# A minibinder for an Actinoplanes NHLP leader peptide domain

A loop leucine, next to a glutamate, was the most distinctive residue of this site on the NHLP leader peptide domain-containing protein from Actinoplanes. Helices 1 and 4 of a 90-residue minibinder met over it. All structures and binding effects described here were computed, and none was measured at the bench.

Target sequence: MSAEETDFSEFDRAYQGLLAKVWGDDAALAALLADPKQFAVEAGLPVDPAATVTVDRSQPEELLTRTEILQAFHGTPGTHVLRVPEHAPIDLSELTDEDLELIAAGINVNINLYQAK

Starting binder: SHKSLERFIEEFKNYNDEESREIHKLLLEALKEVLAAEARGDLKRELEIYEKYIKKIEEIKKKSKYRLMLSRAKYVLKNYAKEVRKAMAQ

Folding the sequences together gives this model.
Amino acid sequence: MSAEETDFSEFDRAYQGLLAKVWGDDAALAALLADPKQFAVEAGLPVDPAATVTVDRSQPEELLTRTEILQAFHGTPGTHVLRVPEHAPIDLSELTDEDLELIAAGINVNINLYQAK
Amino acid sequence: SHKSLERFIEEFKNYNDEESREIHKLLLEALKEVLAAEARGDLKRELEIYEKYIKKIEEIKKKSKYRLMLSRAKYVLKNYAKEVRKAMAQ
Repeated sequence: MSAEETDFSEFDRAYQGLLAKVWGDDAALAALLADPKQFAVEAGLPVDPAATVTVDRSQPEELLTRTEILQAFHGTPGTHVLRVPEHAPIDLSELTDEDLELIAAGINVNINLYQAK
Repeated sequence: SHKSLERFIEEFKNYNDEESREIHKLLLEALKEVLAAEARGDLKRELEIYEKYIKKIEEIKKKSKYRLMLSRAKYVLKNYAKEVRKAMAQ
């Protein structure tokens, strides 16, 4: 595994954790929307200290992919865009607290809240 | 397009157990049936196909080690079905 793949794995863990937290908890979502930059930093995302952070709540027609998430996060100088669709890509009644904890901990990276490409 | 479904089909090729091969085959069958219905413009048939495979996924996922991936695949089929229902209502 290259160093870049390791960095992406750490990014995926942090991003999946952010998604699981905000889709599972209205207070967490409110905190994200109130101060996205602080929330992203605390989630462990590699936020440029000089950049702004905004949240894109739009719901895509297909599931988000890793490539789309990375392009939004890194693709515009000076700004990180967090793609956080209004609805999770799963019926939340099918997720347990244990599922959310495992996703947030990065234990099963292939049970992603976005598709690996 | 059916990109999310195609990505699930590809993802299930990455596992080497009997269950993953059965799921791969099931999702591939679903895509083939949907594409055939779409080639004919048969929206009612396309909807029936989504509903059939949603039910099949629901049964399989009850005891599957791929439960979360299957739940997400089901969500995708439900979204595709919703779009067909919108098209039929227009």

The leucine was the target's Leu63. Binder helix 1 also reached the target's C-terminal tail, while helix 4 crossed target Ile90 toward the acidic Glu94 and Asp99. Each variant made one swap in the working design, meaning the best binder so far, initially the starting sequence.

1. Ser4→Arg replaced a small helix 1 residue that hydrogen-bonded with target Glu62, Gln115 and the Leu63 backbone. On this prediction, the swap would make binding much weaker. No reliable complex emerged, probably because arginine could not fit where serine made such close bonds.

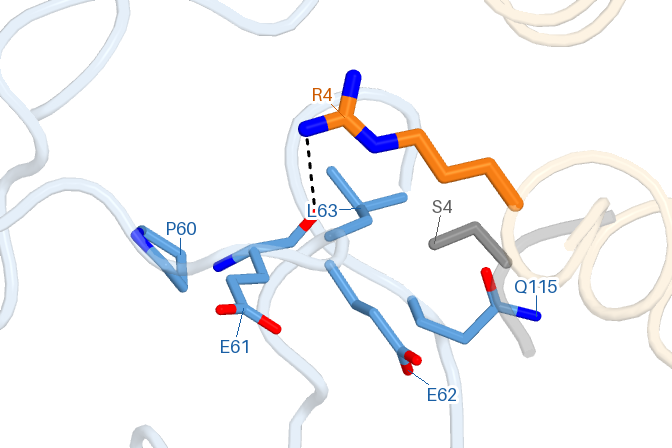
Ser4→Arg near target Glu62, Leu63 and Gln115, with the old side chain gray, the new one orange and target residues blue. The close-ups each come from a single predicted structure, whose polar contacts are dashed; the discussion ignores those that don't recur across predictions.

2. Arg7→Thr shortened a helix 1 side chain that lay against target Thr65 and Gln115 and hydrogen-bonded to the latter. Predicted binding moved downward. Threonine touched target Gln115 and Lys117 but lost the bond and Thr65, and new contacts elsewhere apparently did not compensate.

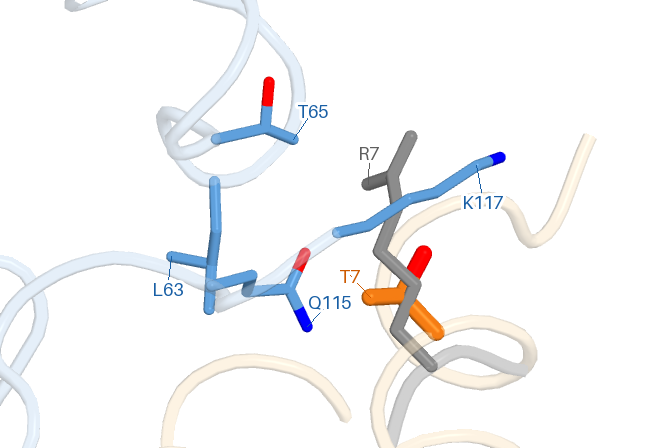
Arg7→Thr with target Thr65, Gln115 and Lys117.

3. Arg67→Glu reversed a helix 4 charge that had paired with target Asp99 and bonded to the Glu94 backbone. The computed outcome was a steep decline in binding. The binder had no dependable placement, plausibly because the acidic patch repelled the new carboxylate.

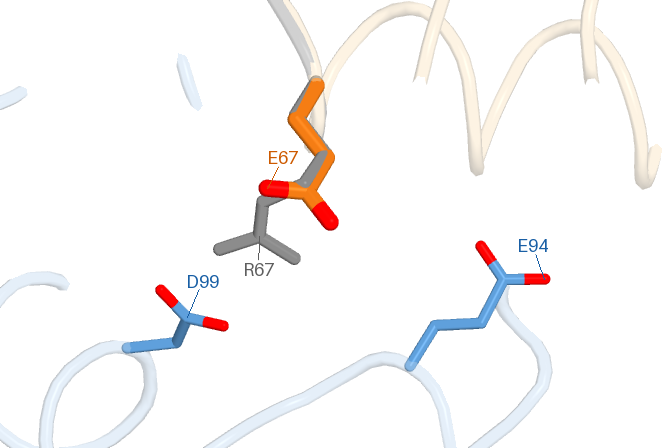
Arg67→Glu, overlaid on the earlier design's pose, with target Glu94 and Asp99.

4. Tyr15→Gln changed a binder loop residue that only grazed target Asn110. The variant was predicted to bind about as tightly as the working design, and was not kept. Glutamine found no lasting contact, but there had seemingly been little to lose.

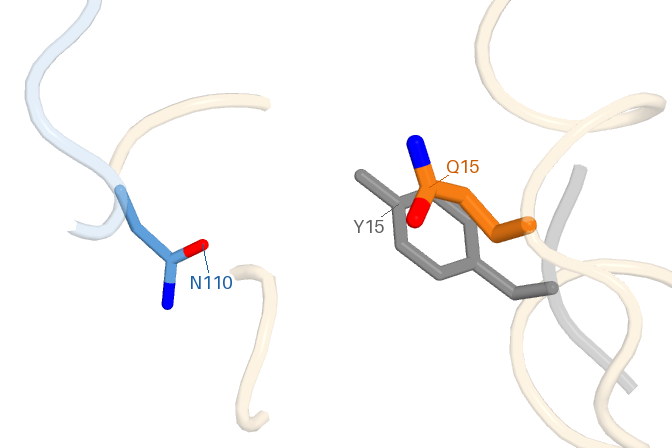
Tyr15→Gln beside target Asn110.

5. Arg7→Ile put a hydrophobic side chain where arginine had met target Thr65 and Gln115. The modelled interface was less stable. Isoleucine touched Gln115 without bonding to it, and binder Ser4 lost its backbone bond there too. Like threonine, isoleucine branches at the β-carbon, which may have sat badly in this helix.

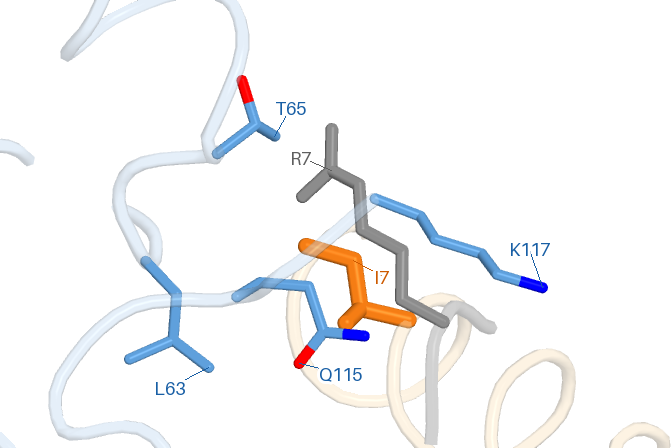
Arg7→Ile with target Thr65, Gln115 and Lys117.

6. Tyr80→His altered the helix 4 ring that rested on target Glu62 and hydrogen-bonded to it. The prediction made binding far weaker. No convincing pose remained, perhaps because histidine was too short to reach the glutamate.

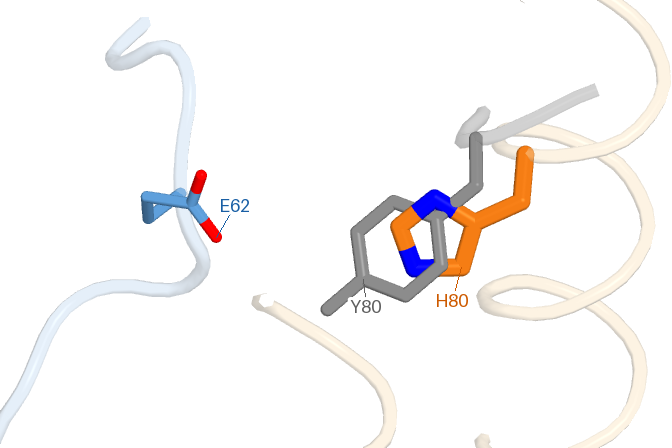
Tyr80→His beside target Glu62.

7. Arg72→Asp replaced a helix 4 arginine that lay against target Ile90 and Asn112 and bonded to the Asn112 backbone. Expected affinity fell sharply. The complex became uncertain, consistent with a short, negative side chain being unable to donate that bond.

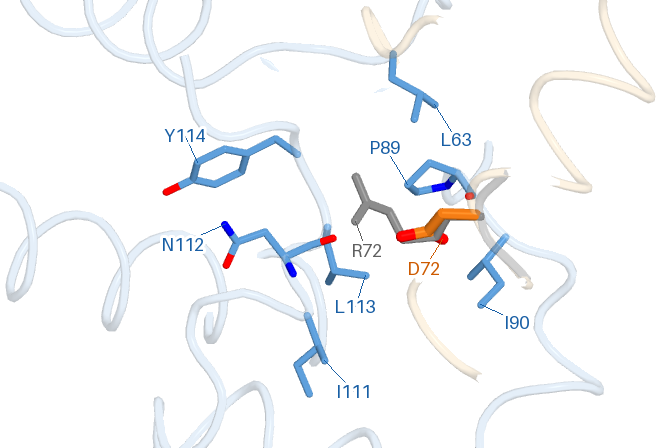
Arg72→Asp, overlaid on the earlier design's pose, with target Ile90 and Asn112.

8. Arg72→Phe offered an aromatic ring to the same target residues, Ile90 and Asn112. The result was a large decline in predicted binding. The binder found no clear position, suggesting that bulk could not stand in for the guanidinium group.

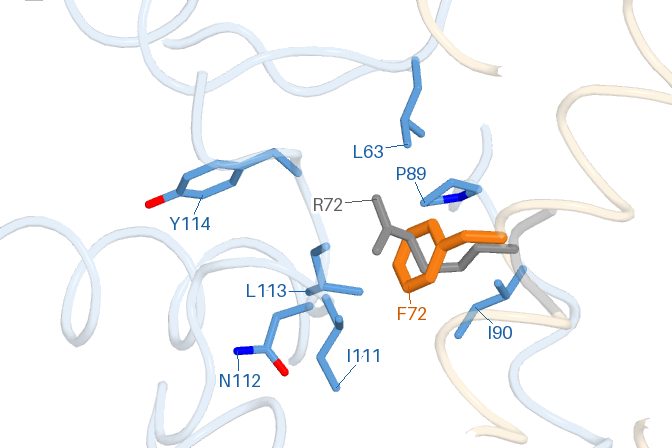
Arg72→Phe with target Pro89, Ile90 and Asn112.

9. Arg72→Leu exchanged that arginine, against target Ile90 and Asn112, for a helix-friendly aliphatic residue. This was modelled as a far looser binder than the working design. Again there was no trustworthy pose. All three replacements lacked arginine's reach, positive charge and hydrogen-bond donors, the likely requirements here.

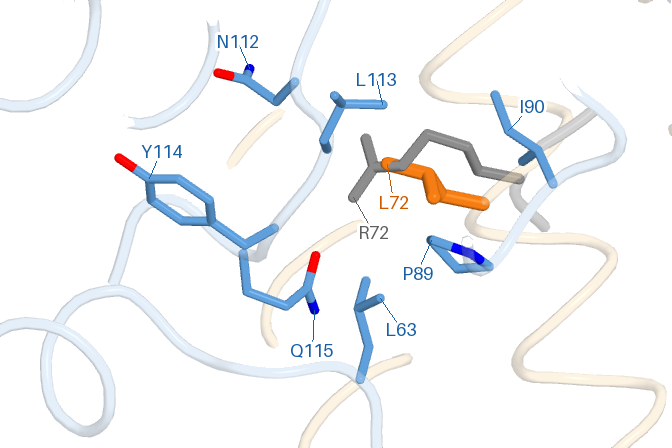
Arg72→Leu with target Leu63, Ile90 and Asn112.

10. Lys61→Met removed a helix 3 charge that formed a salt bridge with target Glu94. The predicted interface was less stable. Methionine hardly reached Glu94, and binder Tyr75 slipped off target Leu63. The lost bridge probably mattered more than the accompanying relief of repulsion between binder Glu58 and target Glu94.

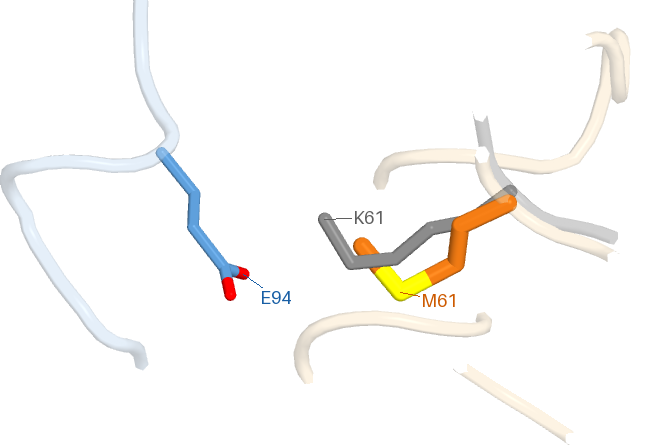
Lys61→Met beside target Glu94.

11. Tyr80→Trp enlarged the ring that leaned on and bonded to target Glu62. On this prediction, binding would be weaker. Tryptophan only brushed the glutamate, and binder Tyr75 again left target Leu63. The indole presumably could not put a donor where the hydroxyl had been.

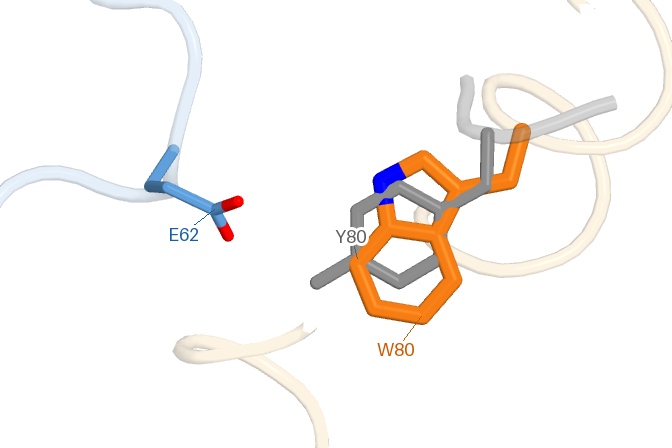
Tyr80→Trp beside target Glu62.

12. Phe8→Ser traded a helix 1 ring resting on target Leu63 for a small polar group. Predicted binding moved upward, and this variant became the working design. Ser8 hydrogen-bonded to target Gln115, while binder Glu11 settled against Gln115 and Ala116 and bonded to the Ala116 backbone. Removing the ring may have let the target's tail lie closer to helix 1, outweighing some lost packing on helix 4.

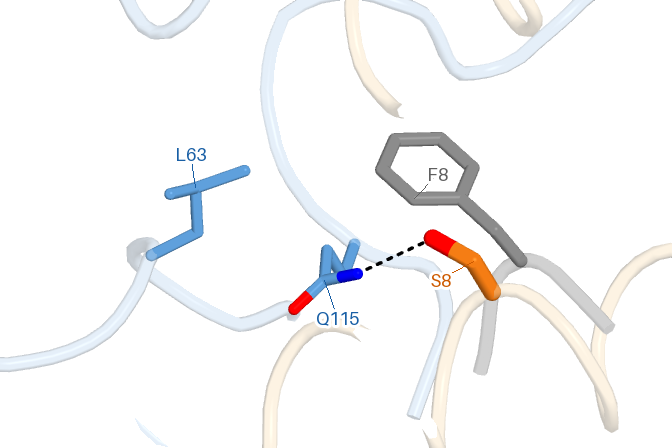
Phe8→Ser with target Leu63 and Gln115.

13. Arg67→Ile, made with Ser8 in place, removed the salt bridge to target Asp99. Computed binding suffered a severe decline. No well-defined complex formed. Since a neutral residue fared badly just as glutamate had, the positive charge itself seemed to matter.

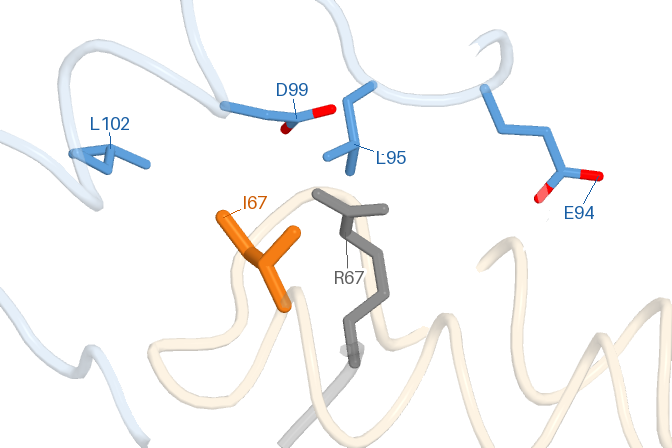
Arg67→Ile with target Glu94, Leu95, Asp99 and Leu102.

14. Lys3→Arg kept the charge of a helix 1 residue lying against target Glu62. The variant was predicted to bind more loosely than the working design. Arginine touched the same glutamate, so the contacts did not explain the loss.

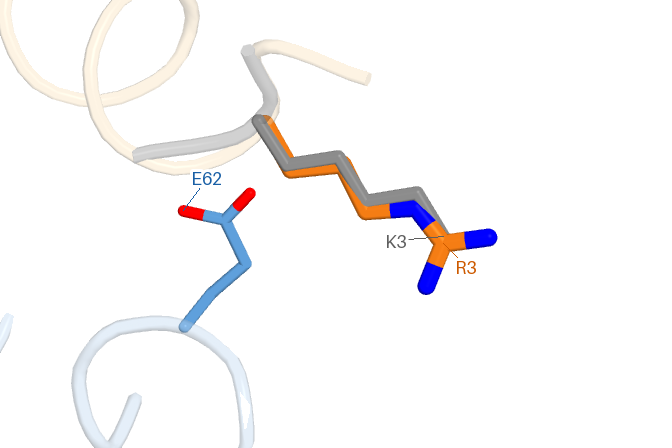
Lys3→Arg beside target Glu62.

15. Arg7→Leu replaced an arginine that now touched target Thr65 and Gln115 without a hydrogen bond. The modelled interface was more stable, and the swap joined Ser8 in the working design. Leucine lay against target Gln115 and Lys117, binder Ser4 gained a bond to Gln115, and binder Tyr15 engaged target Asn110. Threonine had touched the same pair, so leucine's better helix propensity may have counted. Ser8 was absent from those earlier variants, however, and could also account for the difference.

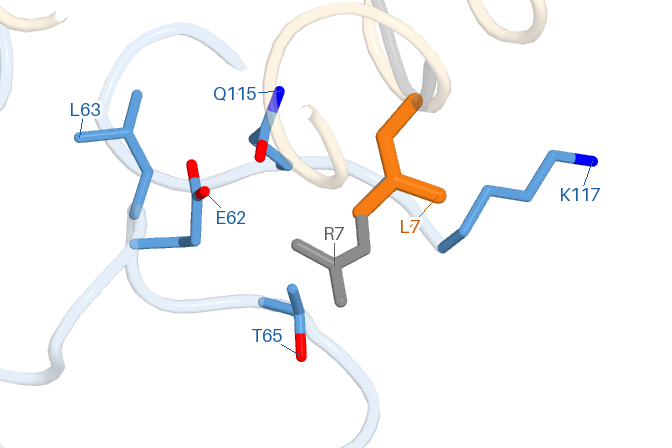
Arg7→Leu with target Thr65, Gln115 and Lys117.

16. Tyr80→Phe kept the ring that rested on target Glu62 and removed the hydroxyl bonded to it. The prediction made binding much weaker. The binder could no longer be placed reliably. With histidine and tryptophan also unfavorable, this pointed to a precisely positioned hydrogen bond.

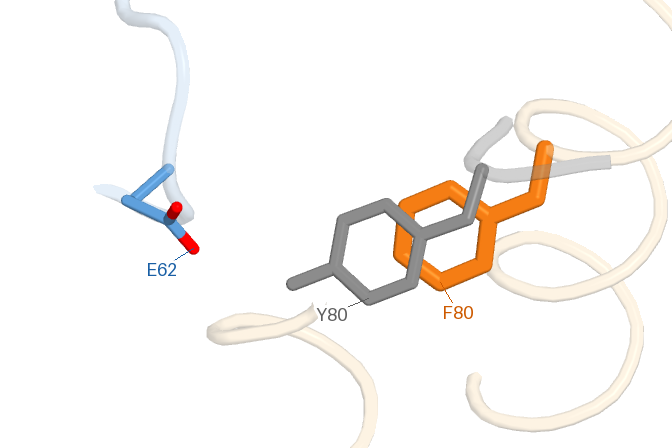
Tyr80→Phe beside target Glu62.

17. Ser1→Phe added a ring at the binder's N-terminus, where serine had only skimmed target Glu62. Predicted binding dropped steeply. Phenylalanine made equally little contact, but binder Tyr80 lost its packing on Glu62. That disturbance may have contributed, though it hardly explained so large an effect.

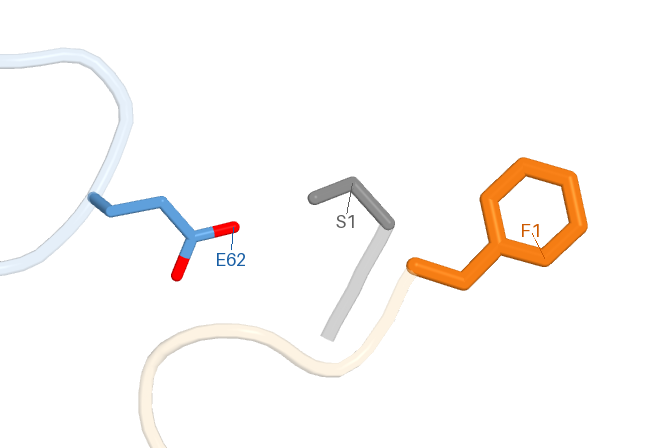
Ser1→Phe beside target Glu62.

The best design carried Phe8→Ser and Arg7→Leu. It was predicted to bind far better than the starting binder, through a confidently modelled interface.

Final binder: SHKSLELSIEEFKNYNDEESREIHKLLLEALKEVLAAEARGDLKRELEIYEKYIKKIEEIKKKSKYRLMLSRAKYVLKNYAKEVRKAMAQ

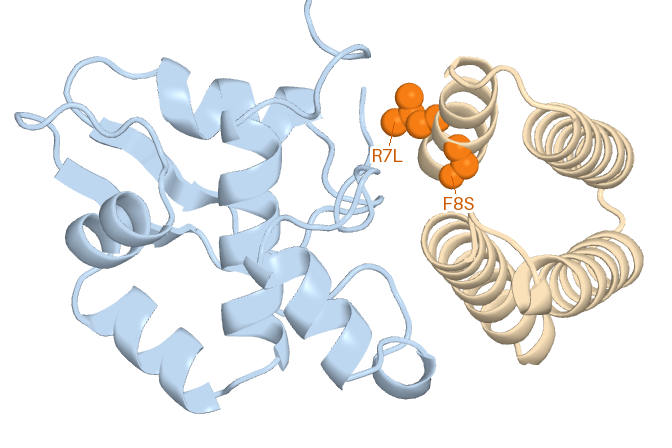
The final complex, with the target pale blue, the binder pale orange and the changed side chains, Leu7 and Ser8, as orange spheres.

For this target, the predictions favored exact hydrogen bonds around a small hydrophobic center. Binder Ser4 and Tyr80 held target Glu62, while binder Tyr75 and Val76, never varied, covered target Leu63. Binder Arg72 finally spanned target Leu63, Pro89 and Ile90 and bonded to the tail's backbone. The target's Glu94 and Asp99 were best met by positive side chains, binder Lys61 and Arg67. Along the target's tail, the preference was for a small polar residue at binder position 8 and, alongside it, leucine at 7.

The same predictions argued against bulky residues at binder positions 1 and 4, arginine at 3 and β-branching at 7, at least beside Phe8. They also favored keeping the positive charges at 61, 67 and 72, and the tyrosine hydroxyl at 80.